Mutations in a nanobody against restriction endonuclease subunit S

The nanobody covers a surface of restriction endonuclease subunit S from Bacteroidaceae that is formed by short strands, their adjoining loops and one face of a helix. Exposed tyrosines and aliphatic side chains lie there among charged groups. Every structure and every effect on binding described here is computed, not measured.

Target sequence: MGKPNVRIAECLECTSSTLQESEVSEVGTYPVYGANGIVGYLDSYNTSDEAIIYIVKDGSGVGSVAYVKGRCSATGTLNILTAQKDYSLQFLYYLLKVFNYDPYKTGMAIPHIYFKDYGKTKIFCPSYNVQLLYARMLVAIDTKLLTEEKYLYRLNCQKQYLLRQMFI

Starting nanobody: QVQLVESGGGLVQAGGSLRLSCAASGFTISIVNIAWYRQAPGKEREWVAAIIAKTGKLKYADSVKGRFTISRDNAKNTVYLQMNSLKPEDTAVYYCYVSSKIEYWGQGTQVTVSA

Modelled complex:
């Protein structure tokens, strides 16, 4: 791991949303993300790229990061992050997953973080090609993990079905 | 194992009808929201219709209101999409969809409406 060489704000652009959960529908073409994942749907979207990172900026889940492909919306509890030129969004997602947000948390009862604060922190970004190599490797591992989680879920459902057939 | 299997697609003349089925296994359809989405060539997948489990409400996209009817048969664990007065713009692959802890998509069934 090399020495920090670039500020987060030089790698990522941050935008915010005013969308509230009360404006979200039970149905629609595009998912809407809030602090706890999909909170509903709309037929419109407020993201401009094919993929984004979102980060929870307030509440008990502050600092939680997700990578989302496809058009979607984010509620006002999230910062929307997109990559600057010559940076891999997917690489930066994995970096942000292990980033320590604790020094940037403010607020006594409800913690908050602000991009203007954590964006000043220097991180290590290797060359673009190395970023792509690391991202590809980590995506392959995550893909395998997701496949195994789906299989485990299916096995649990099968077990519950058999238990019901045997005892009810 | 959670599975969604669509059937009932095909080729039909404009003005015709088709009934799509989505057979569900590994969960009970009456306790989850189930939706139909469709994807036309070169376009993004779009929502078509849904059954809201908690209220029983049936919801439709504006483009299909009055022409399509979503229903379910809890005994067969199957959801249906009755498509009437079909138009060429309804040509798409139709997908059954459930979201609970994980999103589940069926494999899709092709509907082609000729002029």
């Amino acid at each position: 791991m090399g020495k920090p060489n670039v500020r987060i704000a030089e790698c990522l652009e941050c935008t915010s949303s005013t969308l509230q959960e009360s404006e979200v529908s039970e149905v629609g073409t595009y998912p809407v993300y809030g602090a706890n994942g999909i909170v509903g749907y709309l037929d419109s979207y407020n993201t401009s790229d094919e993929a984004i990172i979102y980060i929870v900026k307030d509440g008990s889940g502050v600092g939680s990061v997700a990578y989302v492909k496809g058009r979607c919306s984010a509620t006002g509890t999230l910062n929307i992050l997109t990559a600057q030129k010559d940076y891999s969004l997917q690489f930066l997602y994995y970096l942000l997953k292990v980033f320590n947000y604790d020094p940037y948390k403010t607020g006594m009862a409800i913690p908050h973080i602000y991009f203007k604060d954590y964006g000043k922190t220097k991180i290590f970004c290797p060359s673009y090609n190395v970023q792509l190599l690391y991202a590809r490797m980590l995506v392959a591992i995550d893909t395998k993990l997701l496949t195994e989680e789906k299989y485990l879920y299916r096995l649990n459902c099968q077990k519950q079905y058999l238990l019901r057939q045997m005892f009810i | 194992q959670v599975q969604l299997v669509e059937s009932g697609g095909g080729l039909v003349q404009a003005g015709g009808s088709l009934r799509l089925s989505c057979a569900a296994s590994g969960f009970t359809i009456s306790i989850v929201n189930i939706a139909w989405y469709r994807q036309a060539p070169g376009k993004e997948r779009e929502w078509v219709a849904a059954i809201i489990a908690k209220t029983g409400k049936l919801k439709y996209a504006d483009s299909v209101k009055g022409r399509f009817t979503i229903s379910r048969d809890n005994a067969k664990n199957t959801v249906y999409l009755q498509m009437n007065s079909l138009k060429p713009e309804d040509t798409a692959v139709y997908y059954c969809y459930v979201s609970s802890k994980i999103e589940y998509w069926g494999q899709g069934t092709q509907v082609t409406v000729s002029a």

Numbering is sequential along each chain and follows no antibody scheme. Mutations are always in the binder, and target residues are labelled as such. Each round modifies the current lead, initially the starting nanobody, and is compared with it.

Round 1. Change: A50→W + I52→K + K101→M. In CDR2, A50 grazes target V27 and I52 rests against target E26, while K101 in CDR3 has no stable partner. Predicted effect on the binder's hold on the target: much looser. No reliable pose emerges. Tryptophan may crowd a site that alanine already reaches, but the three effects cannot be separated.

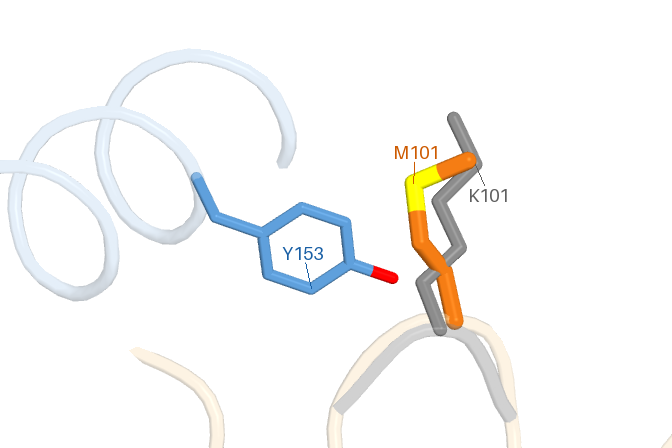
K101→M near target Y153, laid onto the earlier pose, with the old side chain gray, the new one orange and target residues blue. In every panel, a dashed line is a polar contact in that particular model; the discussion ignores those that don't recur across predictions.

Round 2. In K59→R + Y97→F, the CDR2 lysine starts out salt-bridged to target E26 and touching target V27, and the CDR3 tyrosine both hydrogen-bonds to and lies against target Y41. With the pair in place, predicted engagement is far worse than the current lead's. The binder cannot be placed with confidence. Both mutations look conservative, yet phenylalanine lacks the hydrogen-bonding hydroxyl and arginine changes the reach and shape of the charge.

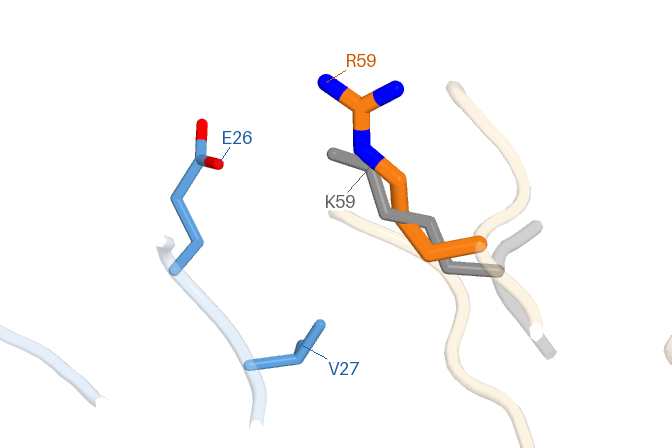
K59→R with target E26 and V27.

Round 3. Y97→F + S99→G + S100→K alters CDR3, where Y97 bonds to target Y41, S99 brushes the same residue and S100 has no consistent contact. On this prediction, the mutations would make binding much weaker. The pose is uncertain. The missing hydroxyl at 97 is again a suspect, though it is not tested alone.

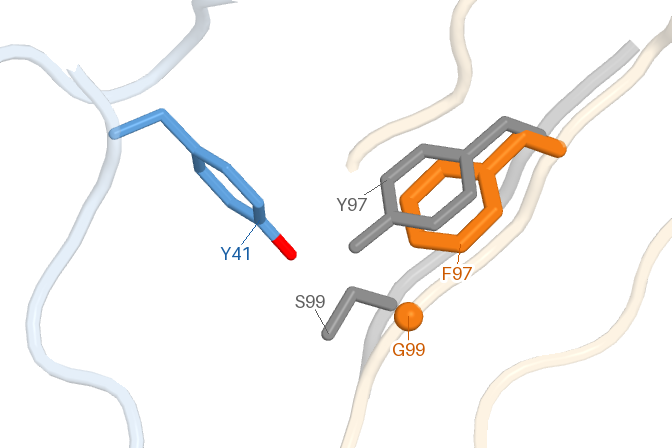
Y97→F + S99→G with target Y41.

Round 4. S99→G alone removes a side chain that only skims target Y41. With it installed, the nanobody is expected to be a superior binder, and it becomes the current lead. The pose shifts: binder S100 gains a backbone-to-backbone hydrogen bond with target I38, E103 meets target P31, and K59 adds packing against target E26. Binder W47 loses its backbone bond to target T29, and I102 leaves target K150. Glycine itself makes little contact, so its flexibility probably lets the neighbouring backbone settle against the target. The loss in round 3 thus points to the other two mutations.

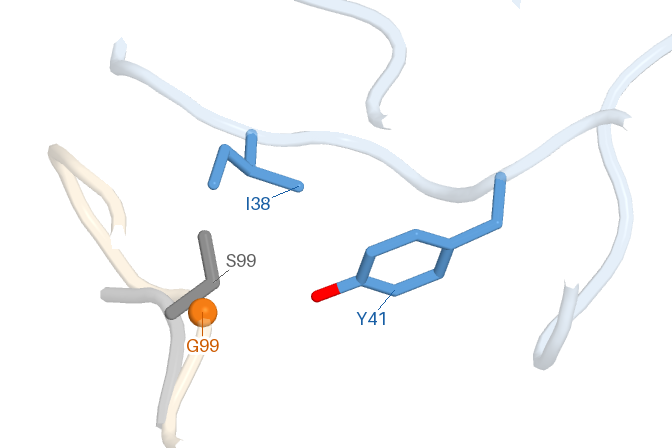
S99→G with target I38 and Y41, the old binder laid onto the new pose.

Round 5. Y97→S + E103→D shortens two CDR3 residues, the partner of target Y41 and a glutamate lying against target P31 and I38. For this variant, the modelled interface binds far worse. No dependable pose is found. Smaller side chains plausibly fall short of these surfaces.

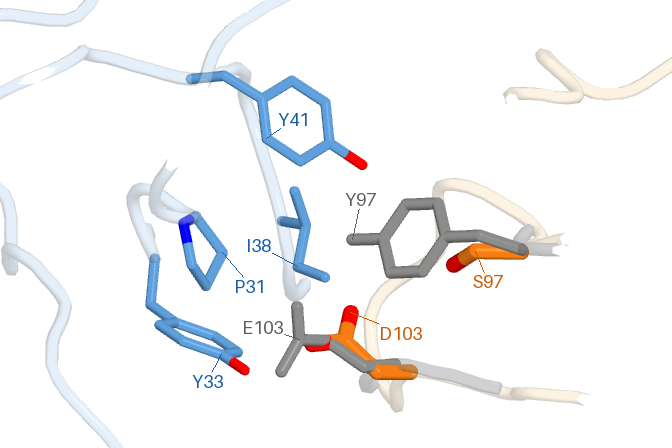
Y97→S + E103→D with target P31, I38 and Y41, laid onto the earlier pose.

Round 6. I52→T + G99→H replaces the isoleucine against target E26 and the glycine just within reach of target I38 and Y41. Within the binder, this change sharply decreases predicted affinity. The complex has no well-defined arrangement. Histidine may undo the backbone freedom at 99, while threonine makes position 52 more polar.

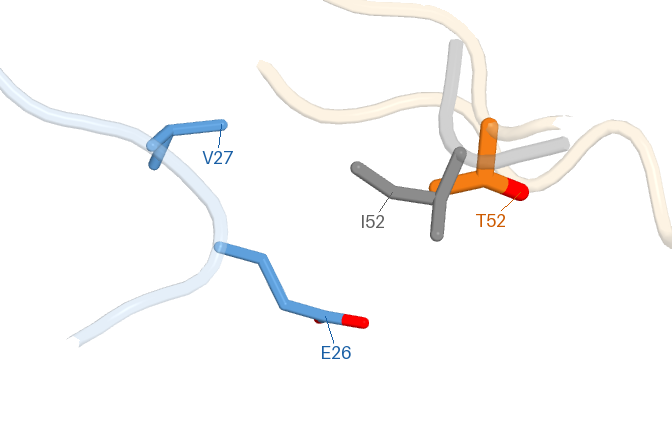
I52→T with target E26 and V27, laid onto the earlier pose.

Round 7. Change: N33→M + I52→V. N33 in CDR1 has no lasting contact, and I52 leans on target E26. Predicted effect on the binder's hold: much tighter, making this the current lead. M33 packs against target V27 and Y41, and V52 keeps the contact with target E26. Elsewhere, binder F27 reaches target Y153, while K59 loses its packing against target E26. A flexible, nonpolar methionine bridging two hydrophobic side chains is the likeliest explanation, although it is not isolated.

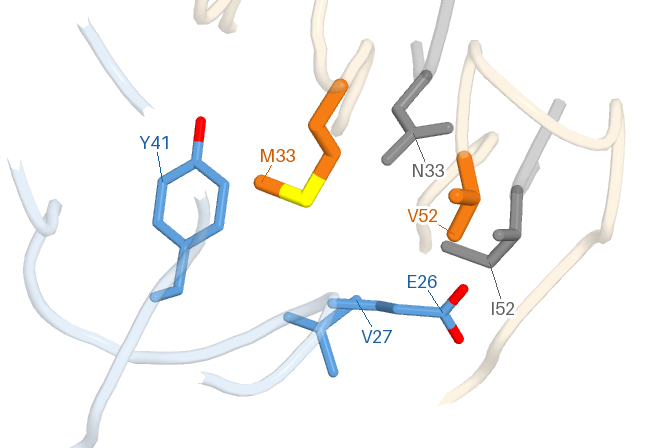
N33→M + I52→V with target E26, V27 and Y41.

Round 8. F27→D + E103→Y exchanges the CDR1 ring on target Y153 and the glutamate on target P31. With both in place, the target is predicted to be engaged far worse than by the current lead. D27 finds no steady partner, whereas Y103 packs against target P31 and Y33 and hydrogen-bonds to the backbone of target K69. Losing the aromatic contact with the helix may outweigh these additions.

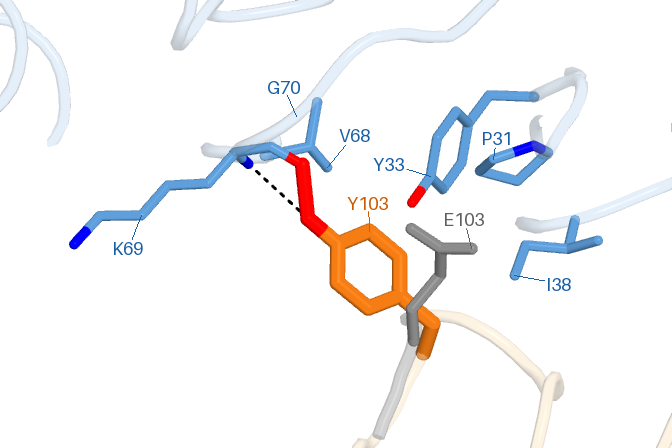
E103→Y with target P31, Y33 and K69.

Round 9. I102→F enlarges a CDR3 residue in marginal contact with target Y33, I38 and V68. On this prediction, it would make binding much weaker. The ring only grazes target I38, Y54 and A66. Binder S100 loses its backbone bond to target I38, and Q1 and F27 lose their contacts with target L146 and Y153, respectively. In this setting, the ring seems to disturb the interface without seating itself.

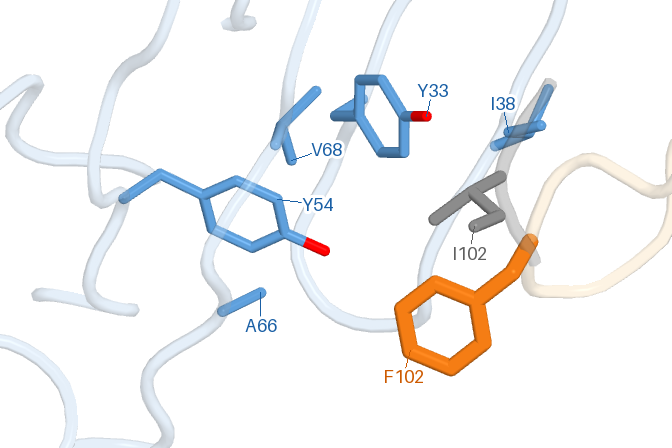
I102→F with target I38, Y54 and A66.

Round 10. V52→I + K101→R + I102→F involves the valine on target E26, a lysine skimming target Y33, N36, G37 and I38, and the loosely placed I102. With these installed, the nanobody is expected to be a superior binder, and all three are carried forward. I52 still touches target E26, R101 forms a backbone-to-backbone hydrogen bond with target I38, and F102 now packs against target A66. Since I102→F alone is unfavorable, at least one companion mutation matters. Perhaps the added backbone bond holds CDR3 where the ring can fit.

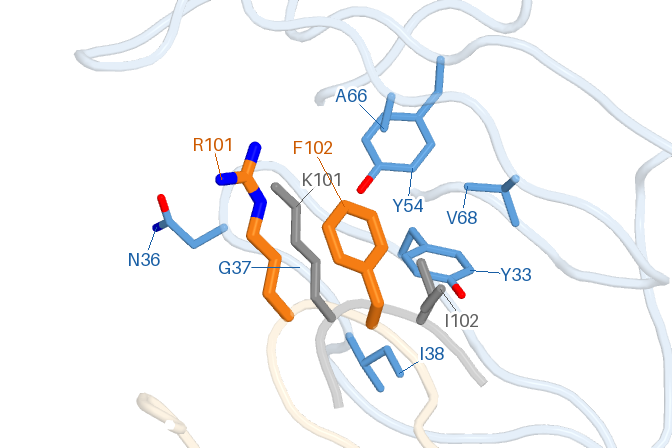
K101→R + I102→F with target N36, G37, I38 and A66.

Round 11. I52→P + E103→N replaces residues resting on target E26 and P31, respectively. For this variant, the computed interface binds far worse. No convincing pose results. Proline may distort CDR2, and asparagine lacks the length and charge of glutamate; either could be responsible.

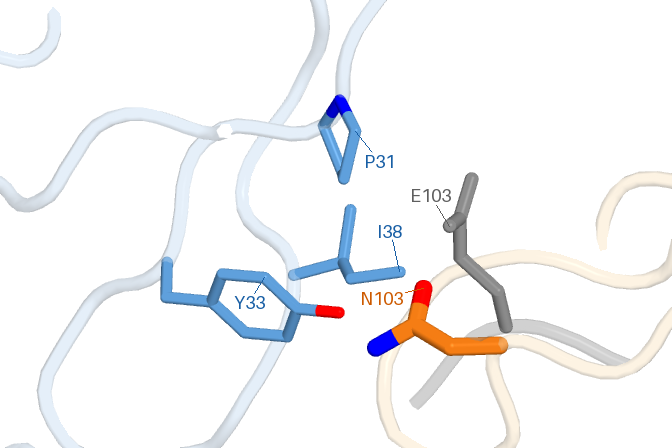
E103→N with target P31, Y33 and I38, laid onto the earlier pose.

Round 12. F27→N + V32→N + A50→L alters the ring on target Y153, a CDR1 valine brushing target I38 and Y41, and the alanine near target V27. Within the binder, the change decreases predicted affinity. N32 packs against target I38 and L50 against target V27, but N27 has no stable contact. Binder M33 loses target V27, and framework residues Y37 and E44 lose their hydrogen bonds to target G28 and Y30, respectively. Leucine may displace methionine, compounding the loss of the ring.

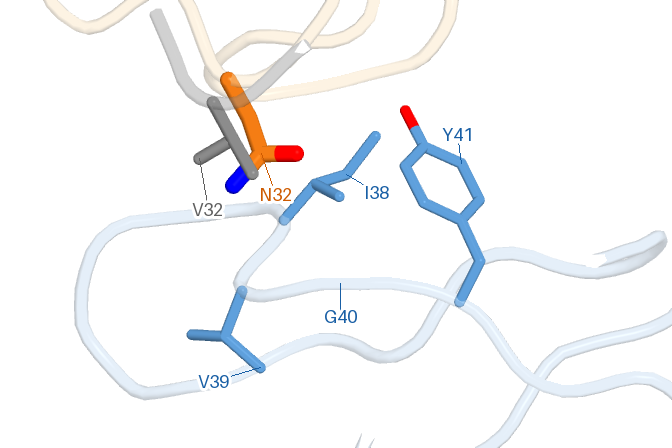
V32→N with target I38 and Y41.

Round 13. Change: Y97→F + R101→N. The original residues hydrogen-bond to target Y41 and the backbone of target I38, respectively. Predicted effect on the binder's hold: much looser. In a shifted pose, F97 hardly reaches target Y41, N101 lies against target Y153, and binder M33 loses both its partners. Giving up the two hydrogen bonds probably frees the binder to slide, and new packing by binder I29 and E44 does not compensate.

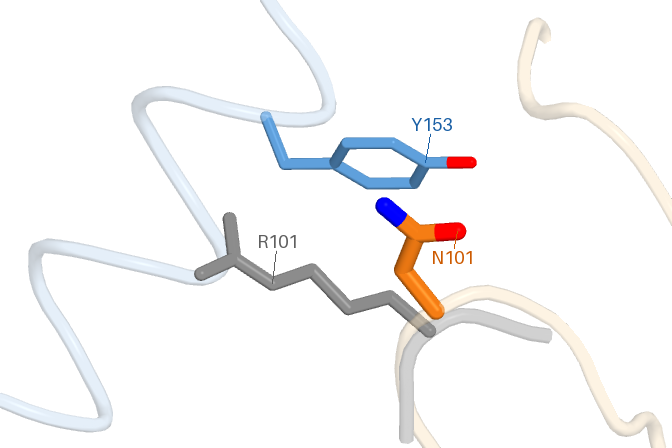
R101→N with target Y153, the old binder laid onto the new pose.

Round 14. G99→L + S100→D replaces the glycine near target I38 and Y41 and the serine whose backbone bonds to target I38. With these in place, predicted engagement is worse than the current lead's. L99 packs against target I38 and Y41, while D100 hydrogen-bonds to target Y153 and forms a salt bridge with target R154. The pose shifts and gains further helix contacts, but positions 100 and 101 both lose their backbone bonds to target I38. That pairing appears to be worth more than the new contacts.

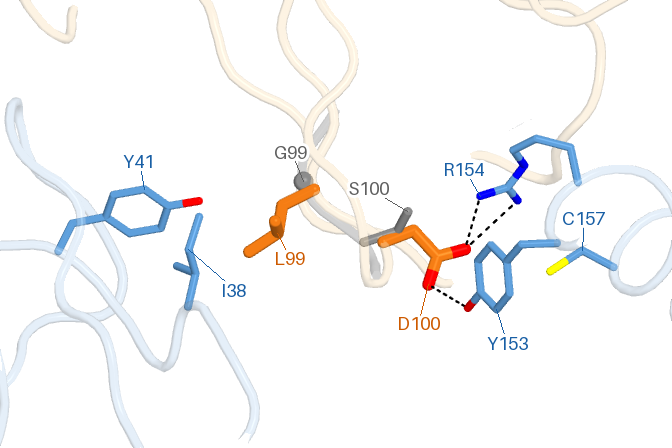
G99→L + S100→D with target I38, Y41, Y153 and R154, the old binder laid onto the new pose.

Round 15. Y97→D + S100→P affects the partner of target Y41 and a backbone partner of target I38. On this prediction, binding would be much weaker. The binder's placement is unresolved. Aspartate cannot supply aromatic packing, and proline restricts the backbone and has no amide hydrogen to donate.

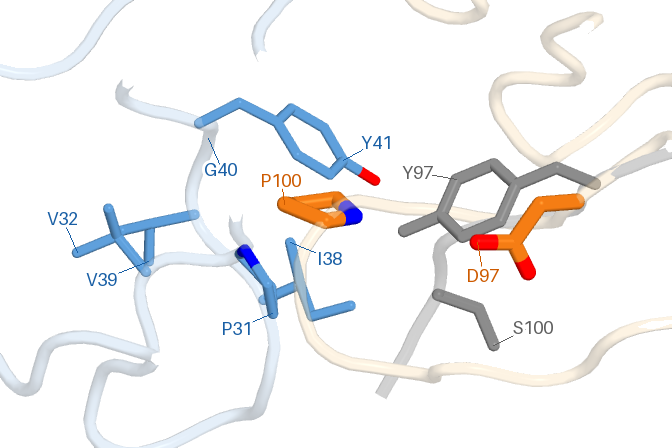
Y97→D + S100→P with target I38 and Y41, laid onto the earlier pose.

Round 16. G26→T + Y97→F + F102→Y changes a CDR1 glycine at the edge of target Y153, the tyrosine bonded to target Y41 and the ring on target A66. With these installed, the nanobody is expected to be a greatly inferior binder. No trustworthy pose is obtained. Removing the hydroxyl at 97 again accompanies a large loss, though adding one beside nonpolar target A66 could also cost.

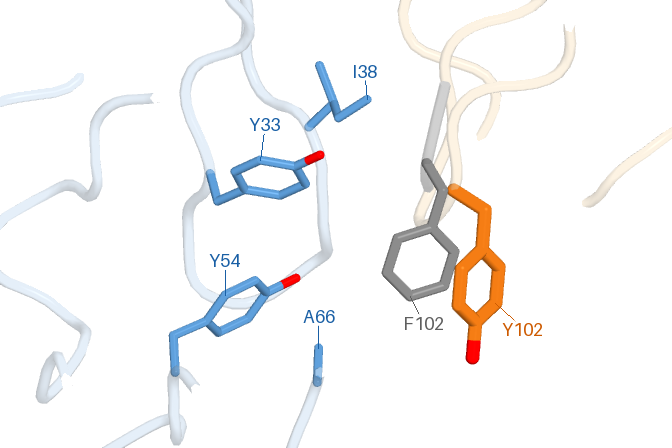
F102→Y with target I38, Y54 and A66.

Round 17. S100→R + F102→M replaces the serine paired with the backbone of target I38 and the ring against target A66. For this variant, the modelled interface binds far worse. R100 makes only glancing contact with target I38, and M102 packs against target V68 instead of A66. The long arginine may pull the backbone out of register.

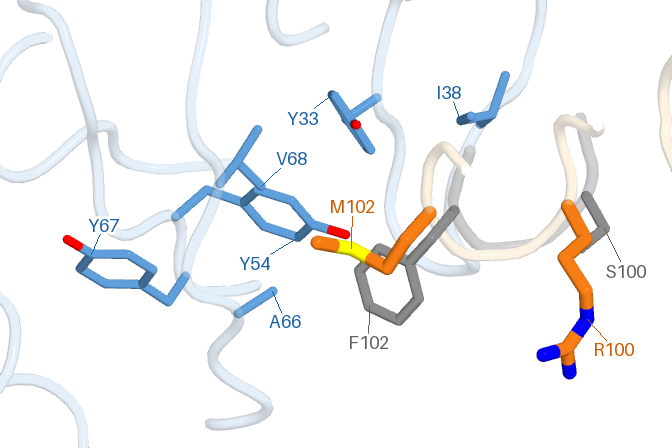
S100→R + F102→M with target I38, A66 and V68.

Round 18. V32→L + S100→P alters the valine lightly touching target I38 and Y41 and the serine bonded to target I38. Within the binder, the change greatly decreases predicted affinity. The pose shifts, leaving L32 just touching target Y153. P100 packs against target I38, but the backbone bonds from positions 100 and 101 are gone, as is binder M33's contact with target V27. Proline is probably incompatible with this backbone pairing.

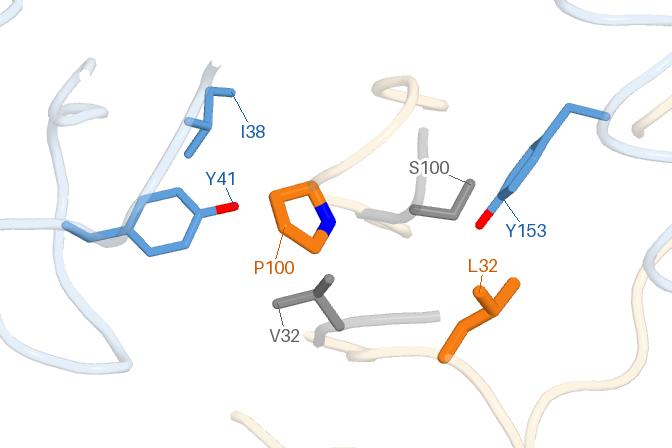
V32→L + S100→P with target I38, Y41 and Y153, the old binder laid onto the new pose.

The best design overall is that of round 10, which differs from the start by N33→M + S99→G + K101→R + I102→F. Its interface is modelled with confidence, and it is predicted to bind far better than the starting nanobody.

Final nanobody: QVQLVESGGGLVQAGGSLRLSCAASGFTISIVMIAWYRQAPGKEREWVAAIIAKTGKLKYADSVKGRFTISRDNAKNTVYLQMNSLKPEDTAVYYCYVGSRFEYWGQGTQVTVSA

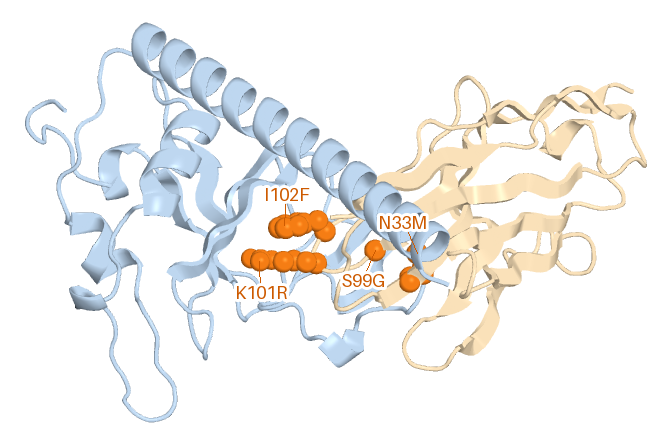
The whole final complex, with the target pale blue, the binder pale orange and side chains that differ from the start as orange spheres.

For this target, the predictions favor a CDR3 whose backbone pairs with target I38 through binder S100 and R101, with a flexible glycine at 99. They favor tyrosine at 97, offering target Y41 both a ring and a hydroxyl, and methionine at 33, spanning target V27 and Y41. Phenylalanine at 102 suits target A66, but is favored only in the design that also has R101 and I52. Around this core, binder F27 covers target Y153 and E103 lies against target P31, while nonpolar I52 and the positive K57 and K59 meet target E26. The framework contributes too: binder W47 packs against target V27 and G28, Y37 bonds to the backbone of target G28, and E44 engages target Y30 and R71.

The predictions disfavor replacing Y97, S100 or E103, small polar residues at 27, bulk at 50 or 99, and polar residues or proline at 52, although this evidence comes from combined mutations. They also disfavor gaining helix contacts at the expense of the backbone pairing with target I38.